# A minibinder against DsbA, one side chain at a time

Our target was the periplasmic thiol:disulfide interchange protein DsbA from Rhodobacterales: MDRRYFLVAGAAAIAAGGAYFWPANSTTSLPGLGAANAQEAGEVDTSIVAEMSLGDPNAPVTVVEYASYTCPHCRSFHENTFKDIKAAYIDTGKVHFIYREVYFDRFGLWAAMVARCGGPERYFALADMIYAQQSDWARGDTPTVIVDKLKKIGLTAGLTPDELDACMQNEDMARAMVAVFQENSERDSIRSTPSFLINGDLVAGDKSFEEFSALLDEKLG

We started from this 64-residue minibinder: MKIGYIRKSPDLFIKALDYLQEFQDTGNSKKLAELVKSISDEEFEEFFKFAKDFLEIKEELRNQ

Modelled complex:
Amino acid sequence: MDRRYFLVAGAAAIAAGGAYFWPANSTTSLPGLGAANAQEAGEVDTSIVAEMSLGDPNAPVTVVEYASYTCPHCRSFHENTFKDIKAAYIDTGKVHFIYREVYFDRFGLWAAMVARCGGPERYFALADMIYAQQSDWARGDTPTVIVDKLKKIGLTAGLTPDELDACMQNEDMARAMVAVFQENSERDSIRSTPSFLINGDLVAGDKSFEEFSALLDEKLG
Amino acid sequence: MKIGYIRKSPDLFIKALDYLQEFQDTGNSKKLAELVKSISDEEFEEFFKFAKDFLEIKEELRNQ
Repeated sequence: MDRRYFLVAGAAAIAAGGAYFWPANSTTSLPGLGAANAQEAGEVDTSIVAEMSLGDPNAPVTVVEYASYTCPHCRSFHENTFKDIKAAYIDTGKVHFIYREVYFDRFGLWAAMVARCGGPERYFALADMIYAQQSDWARGDTPTVIVDKLKKIGLTAGLTPDELDACMQNEDMARAMVAVFQENSERDSIRSTPSFLINGDLVAGDKSFEEFSALLDEKLG
Repeated sequence: MKIGYIRKSPDLFIKALDYLQEFQDTGNSKKLAELVKSISDEEFEEFFKFAKDFLEIKEELRNQ
């Protein structure tokens, strides 16, 4: 069965009465959005999306993490492994660490917009709080509650209400962030989170400190 | 690099995220159905993967 038909059939089952009045001459499939491939789609300024990194850029090992703020396994890595990796490898000049955002839902995109709101210097402090409080803000009853909880994290980090409102409403930044995510994830063949490139070698899944440090030590030789 | 980068649309992606969330929260599928009908087969394959990932994340968060 065509997957597109399955999704449309599911939506039509909910709106069964409305489908009864659908125009009888709709035998043609709708064309794809050619506008998605138009000049306007290709005009997104991705240069406004700062790279979020820690450690010495000249470190012998580079680690790229692909992670989502709404992914429970990404929170687990952040809370159980990353902090020890930072102390042992990043802060000691052995690892240059780059964090790349993945978006599975609107709320992960909103969380990243808050994390970026104070610039690169505040990014990882905000990321720490966003992950630490994930079960509270990400499970909010409504989108408004989720946004309010994310803004509270930003306020605790020293951002003002006006700064947070501006960041959360910045559509050009949101489009640029998504464009960067799409380009990076496709280039690096990212299929799940958390995923890592360790000197370009793809490693998938949440790892213990012992597992991750062993991978790093192998590259450090 | 590959021509595939040129066909990606951040606007389509954000719209897909918004319409998936509206359907999950309210049961209103009208916008989602219209989006699915309006996109190419290649865009639909990408959308289907994102919809699957969206549902998996929501289930994992619910089980926390």

First, the site. Binder helix 1 lay against target Y103 to F107 and the target helix carrying R175, V178 and F181. Helix 2 and the start of helix 3 met target R4, L7 and V8, while the rest of helix 3 ran past target F104 and D105 toward P72.

Every structure and outcome here was predicted by computer, and none was tested experimentally. Each mutant was compared with the parent sequence, meaning the best design up to that point.

## 1. L61P

We began in helix 3, where L61 rested against target T70, P72, Q134 and A138. With proline there, the mutant was predicted to bind less strongly than the parent sequence. It could not be placed reliably on the target. Proline probably disturbed the helix while also removing leucine's packing surface.

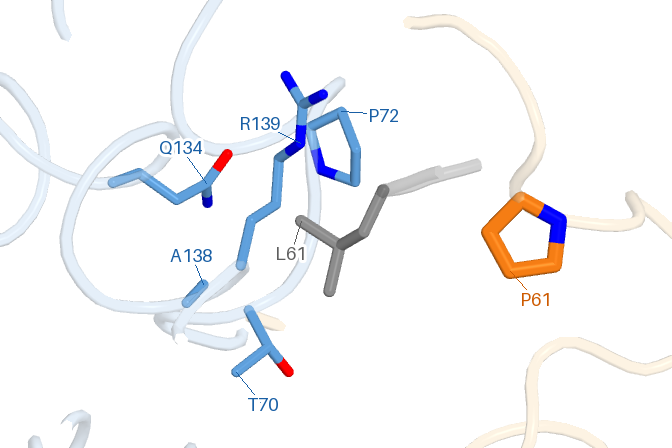
L61P overlaid on the parent's pose, with the old side chain gray, the new one orange, and target T70, P72, Q134 and A138 blue. These views use one predicted model apiece and draw its polar contacts as dashes; only those that persist from model to model count as bonds in the text.

## 2. V36D

Next, V36D replaced a helix 2 valine that touched target R4 and V8. The short version: likely worse binding. Its contacts were uncertain. Despite the nearby arginine, this spot may need a nonpolar group, since burying a carboxylate is costly.

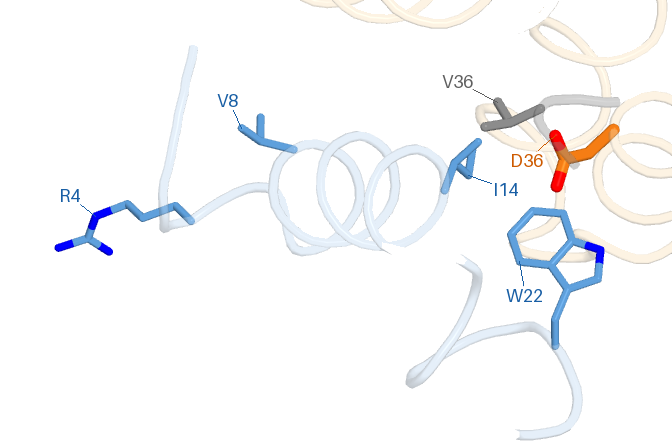
V36D beside target R4 and V8.

## 3. P10D

P10, early in helix 1, sat on target V178 and A179. When we assessed P10D, it fell far short of the parent sequence in the prediction. No dependable binding arrangement emerged. Those nonpolar neighbors presumably suited proline's ring much better than a charge.

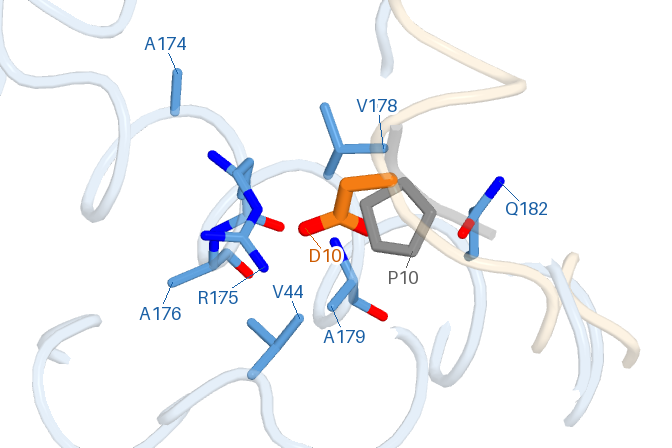
P10D overlaid on the parent's pose, near target V178, A179 and Q182.

## 4. F54L

F54L exchanged a helix 3 ring, which lay against target D105, for leucine. The calculation suggested a less potent binder. The leucine's contacts could not be established, but the ring's size or flat face may have mattered beyond simple hydrophobicity.

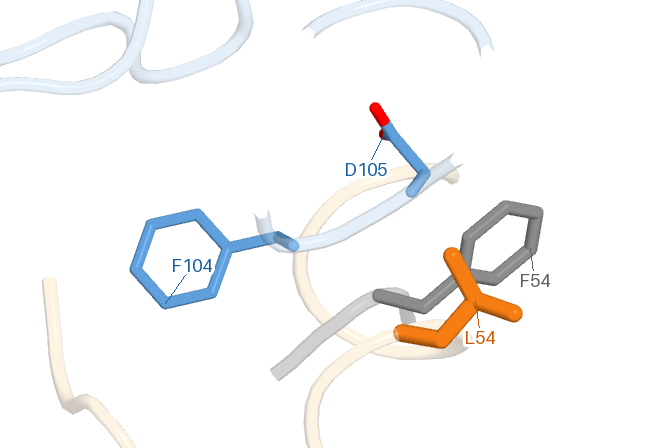
F54L beside target F104 and D105.

## 5. F13K

Back in helix 1, F13 nestled among target Y103, V178 and F181. Predicted affinity for F13K went down sharply. The model did not settle on a complex, plausibly because lysine brought a charge into an aromatic, water-avoiding patch.

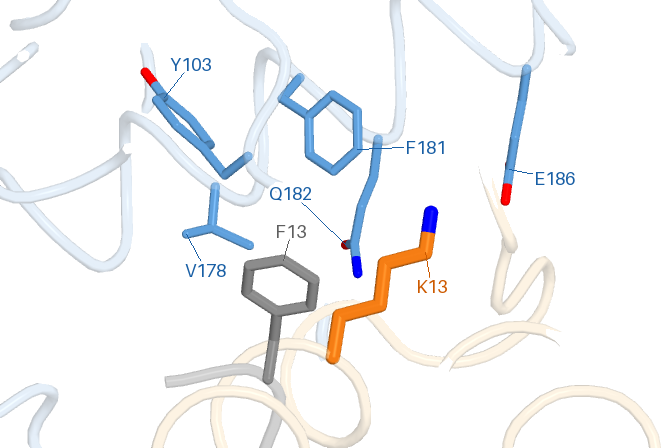
F13K among target Y103, V178 and F181.

## 6. I14V

I14V trimmed one carbon from the neighboring residue, which touched target R175 and V178. This mutant was predicted to bind far less strongly than the parent sequence. Its placement was unclear, so we could only infer that isoleucine's extra reach filled an important space.

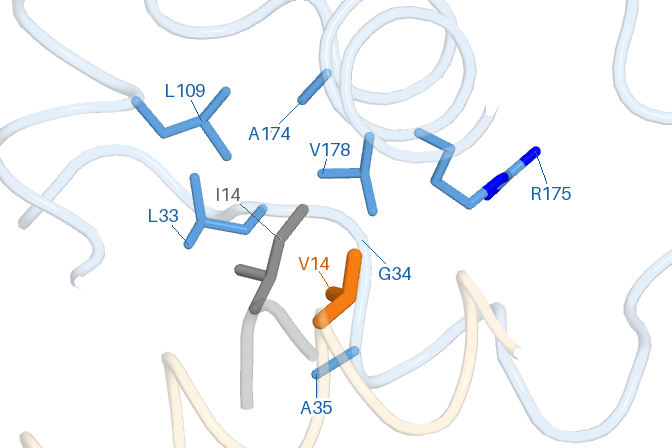
I14V with target L33, A174, R175 and V178.

## 7. D11L

D11L replaced the helix 1 aspartate that formed a salt bridge with target R175. In brief, binding was likely worse. We had no trustworthy structure, but leucine cannot pair with a charge, and that loss was the simplest explanation.

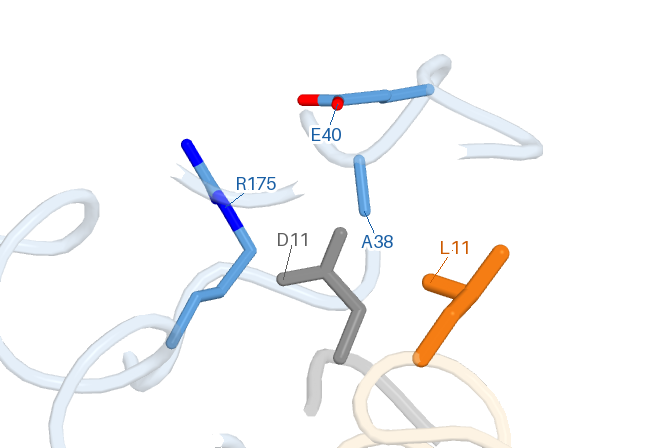
D11L near target E40 and R175.

## 8. E60W

E60, in helix 3, leaned on target P72. On assessment, E60W was predicted to underperform the parent sequence. Where the tryptophan went was unresolved. Aromatic rings often stack well on proline, but this one may have been too bulky for the position.

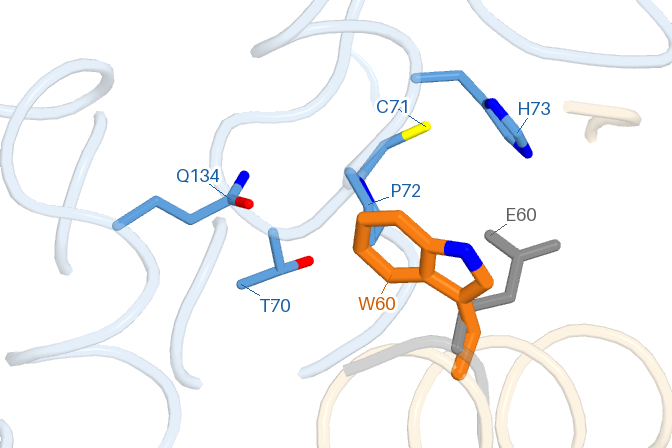
E60W overlaid on the parent's pose, near target C71, P72 and H73.

## 9. Q24I

Q24I changed a helix 1 glutamine that had no lasting contact with the target. By the prediction, it made the binder far more potent, and this mutant became the parent sequence.

The isoleucine had no lasting contact either. Elsewhere, binder V36 gained target L7, while binder I57 lost target T70 and C71, and binder E60 lost target P72. Those shifts did not readily explain the gain. Perhaps isoleucine improved packing within the binder itself.

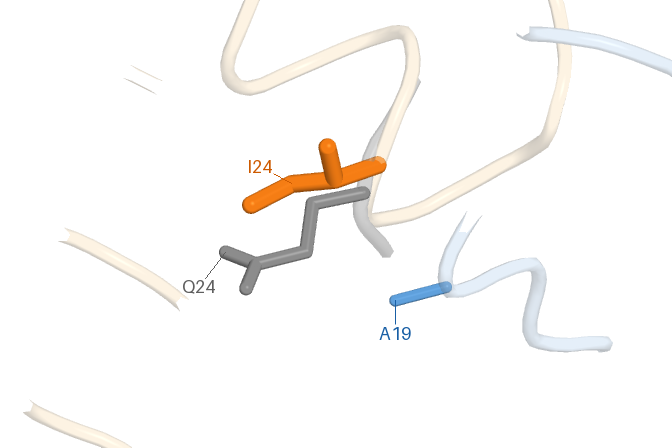
Q24I with target A19.

## 10. Y5N

We then came to the binder's N-terminal loop, where Y5 touched target S185 and hydrogen-bonded to the backbone of S185 and I190. Predicted affinity for Y5N dropped steeply. No new contacts could be assigned with confidence. Asparagine can also form hydrogen bonds, but was probably too short to span the gap.

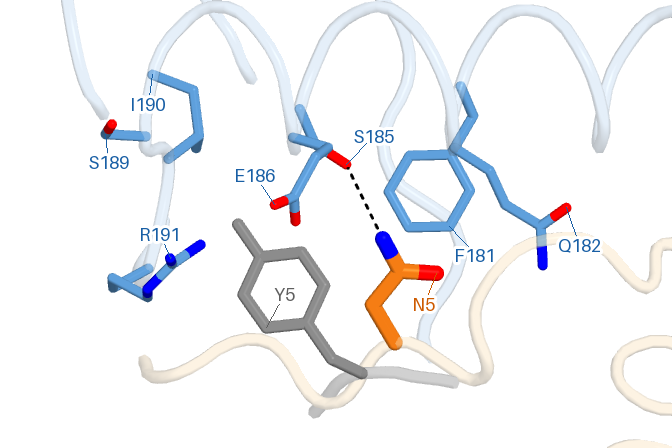
Binder change Y5N near target S185 and I190.

## 11. I3R

In the same loop, I3 fitted among target V102, F181 and I190 through T193, its backbone hydrogen-bonded to that of R191. The I3R mutant was expected to bind much less strongly than the parent sequence. Its position on the target was uncertain. A long, charged side chain likely fitted this largely nonpolar pocket poorly.

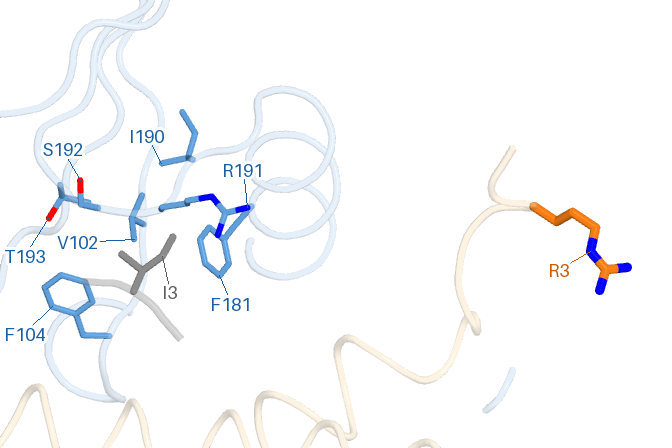
I3R overlaid on the parent's pose, among target V102, F181, I190 and R191.

## 12. Q21E

Q21E put a negative charge on a helix 1 residue touching target R106 and F107. The short version: likely no change, so the parent sequence kept glutamine. Glutamate touched the same residues, with no salt bridge to R106. Their similar shapes apparently counted for more than charge.

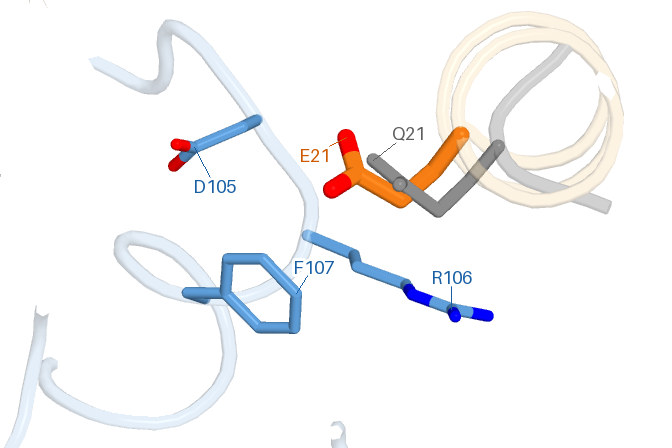
Q21E beside target R106 and F107.

## 13. F13I

F13I brought us back to the ring among target Y103, V178 and F181. In the modelled comparison, it performed far below the parent sequence. Again there was no reliable complex. With both lysine and isoleucine disfavored, charge could not be the whole story, and the broad aromatic ring itself seemed important.

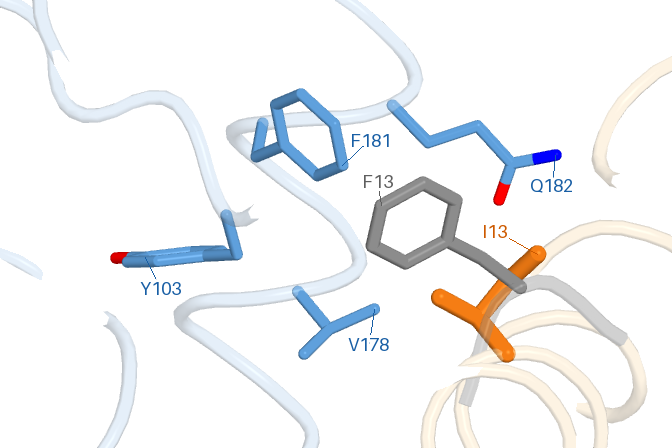
F13I among target Y103, V178 and F181.

## 14. T26L

T26, late in helix 1, only grazed target W22. T26L was predicted to leave the binder much less potent.

The leucine brushed target P23, and the binder shifted. Binder F23, A33 and F44 picked up target A12, Y5 and V8, respectively, while binder Y5, V36 and F44 lost their packing against target S185, L7 and R3. The larger side chain may have encouraged a poorer overall fit.

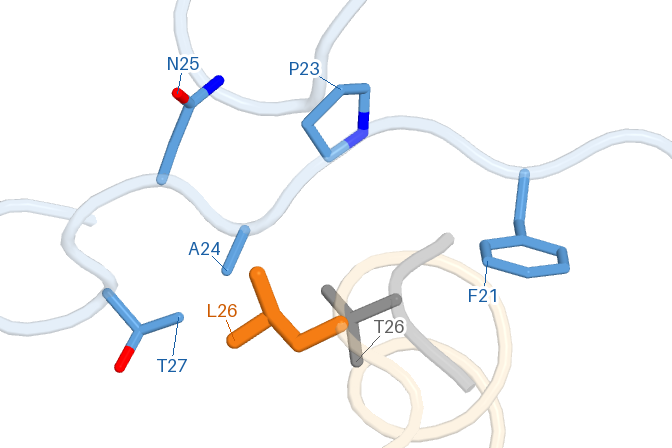
T26L near target F21, P23 and N25.

## 15. M1G

The binder's first residue lay against target C71, H73 and F104, with a hydrogen bond between its backbone and that of target T193. Predicted affinity for M1G fell a long way. The resulting arrangement was uncertain. Glycine removed the side chain, and its flexibility may also have loosened the backbone pairing.

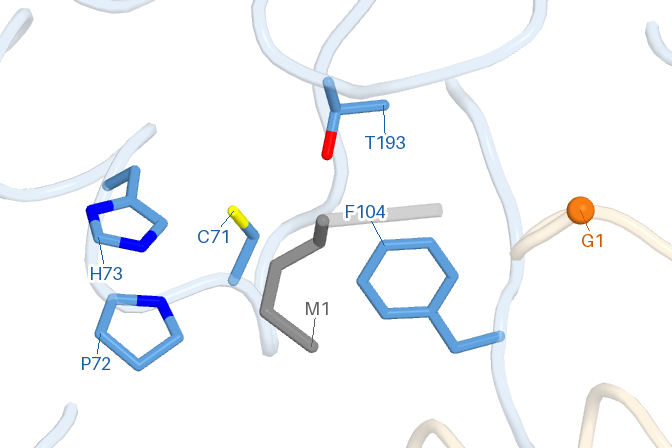
M1G overlaid on the parent's pose, near target C71, H73, F104 and T193.

## 16. L17I

L17I moved the branch point of a helix 1 side chain resting on target D105 and R106. The mutant was predicted to bind more strongly than the parent sequence, and the change was carried forward alongside Q24I.

Isoleucine kept both partners, while binder M1 lost touch with target H73. The contacts alone did not account for the improvement, though a snugger local shape was possible.

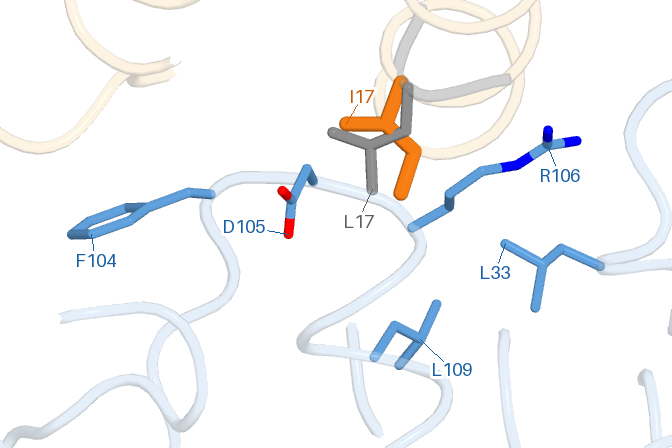
L17I beside target D105, R106 and L109.

## 17. R7L

R7L replaced an arginine in the binder's N-terminal loop that lay against target E186. In short, binding was likely far better, and we kept the change.

The new leucine's backbone hydrogen-bonded to target Q182. Binder I6 gave up its own backbone bond to Q182 but packed against Q182 and S185, and binder P10 also reached Q182. Meanwhile, binder M1 lost target P72. The benefit plausibly came from the loop resettling against the target helix.

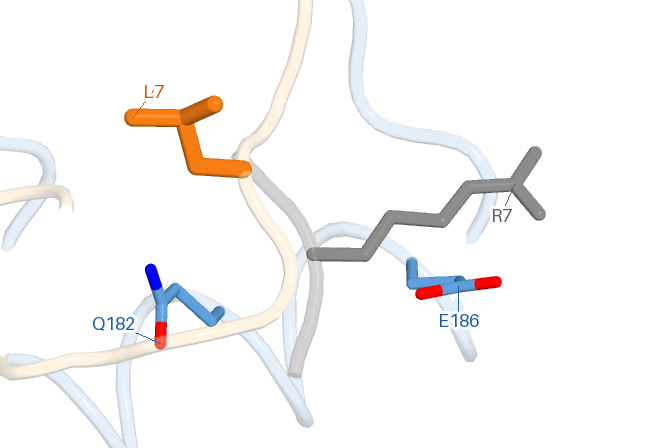
R7L near target Q182 and E186.

## What this target wants from a binder

The best design overall was R7L/L17I/Q24I, with a confidently modelled interface and far better predicted binding than the start: MKIGYILKSPDLFIKAIDYLQEFIDTGNSKKLAELVKSISDEEFEEFFKFAKDFLEIKEELRNQ

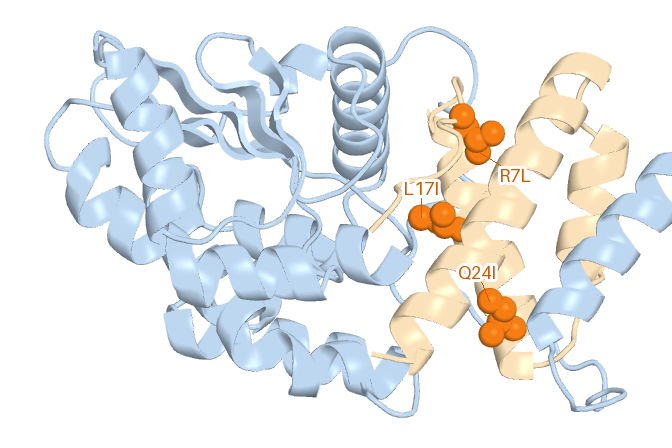
The whole final complex, with the target pale blue, the binder pale orange and the R7L/L17I/Q24I side chains as orange spheres.

So what should you take away? The predictions favored a closely fitted nonpolar face on helix 1: proline at 10, an aromatic ring at 13 and isoleucine's full length at 14, all around target V178. In the N-terminal loop, they favored methionine at 1 and isoleucine at 3, with backbone bonds to target T193 and R191. Tyrosine was preferred to asparagine at 5, although it was not among the final contacts.

Further along, the predictions preferred the nonpolar V36, F54 and L61 to the replacements tried. Binder D11, D18, D41 and K58 formed salt bridges with target R175, R106, R4 and D105, respectively, though only D11 was varied. Branched nonpolar residues were favored at 7, 17 and 24, the last without steady target contact, while position 21 accepted glutamine or glutamate.

The predictions argued against charges at 3, 10, 13 and 36, smaller side chains at 1, 5, 13, 14 and 54, loss of the acid at 11, extra bulk at 26 and 60, and proline at 61. Above all, they favored matching each side chain's shape to its site, since even swaps between similar nonpolar residues altered the expected binding.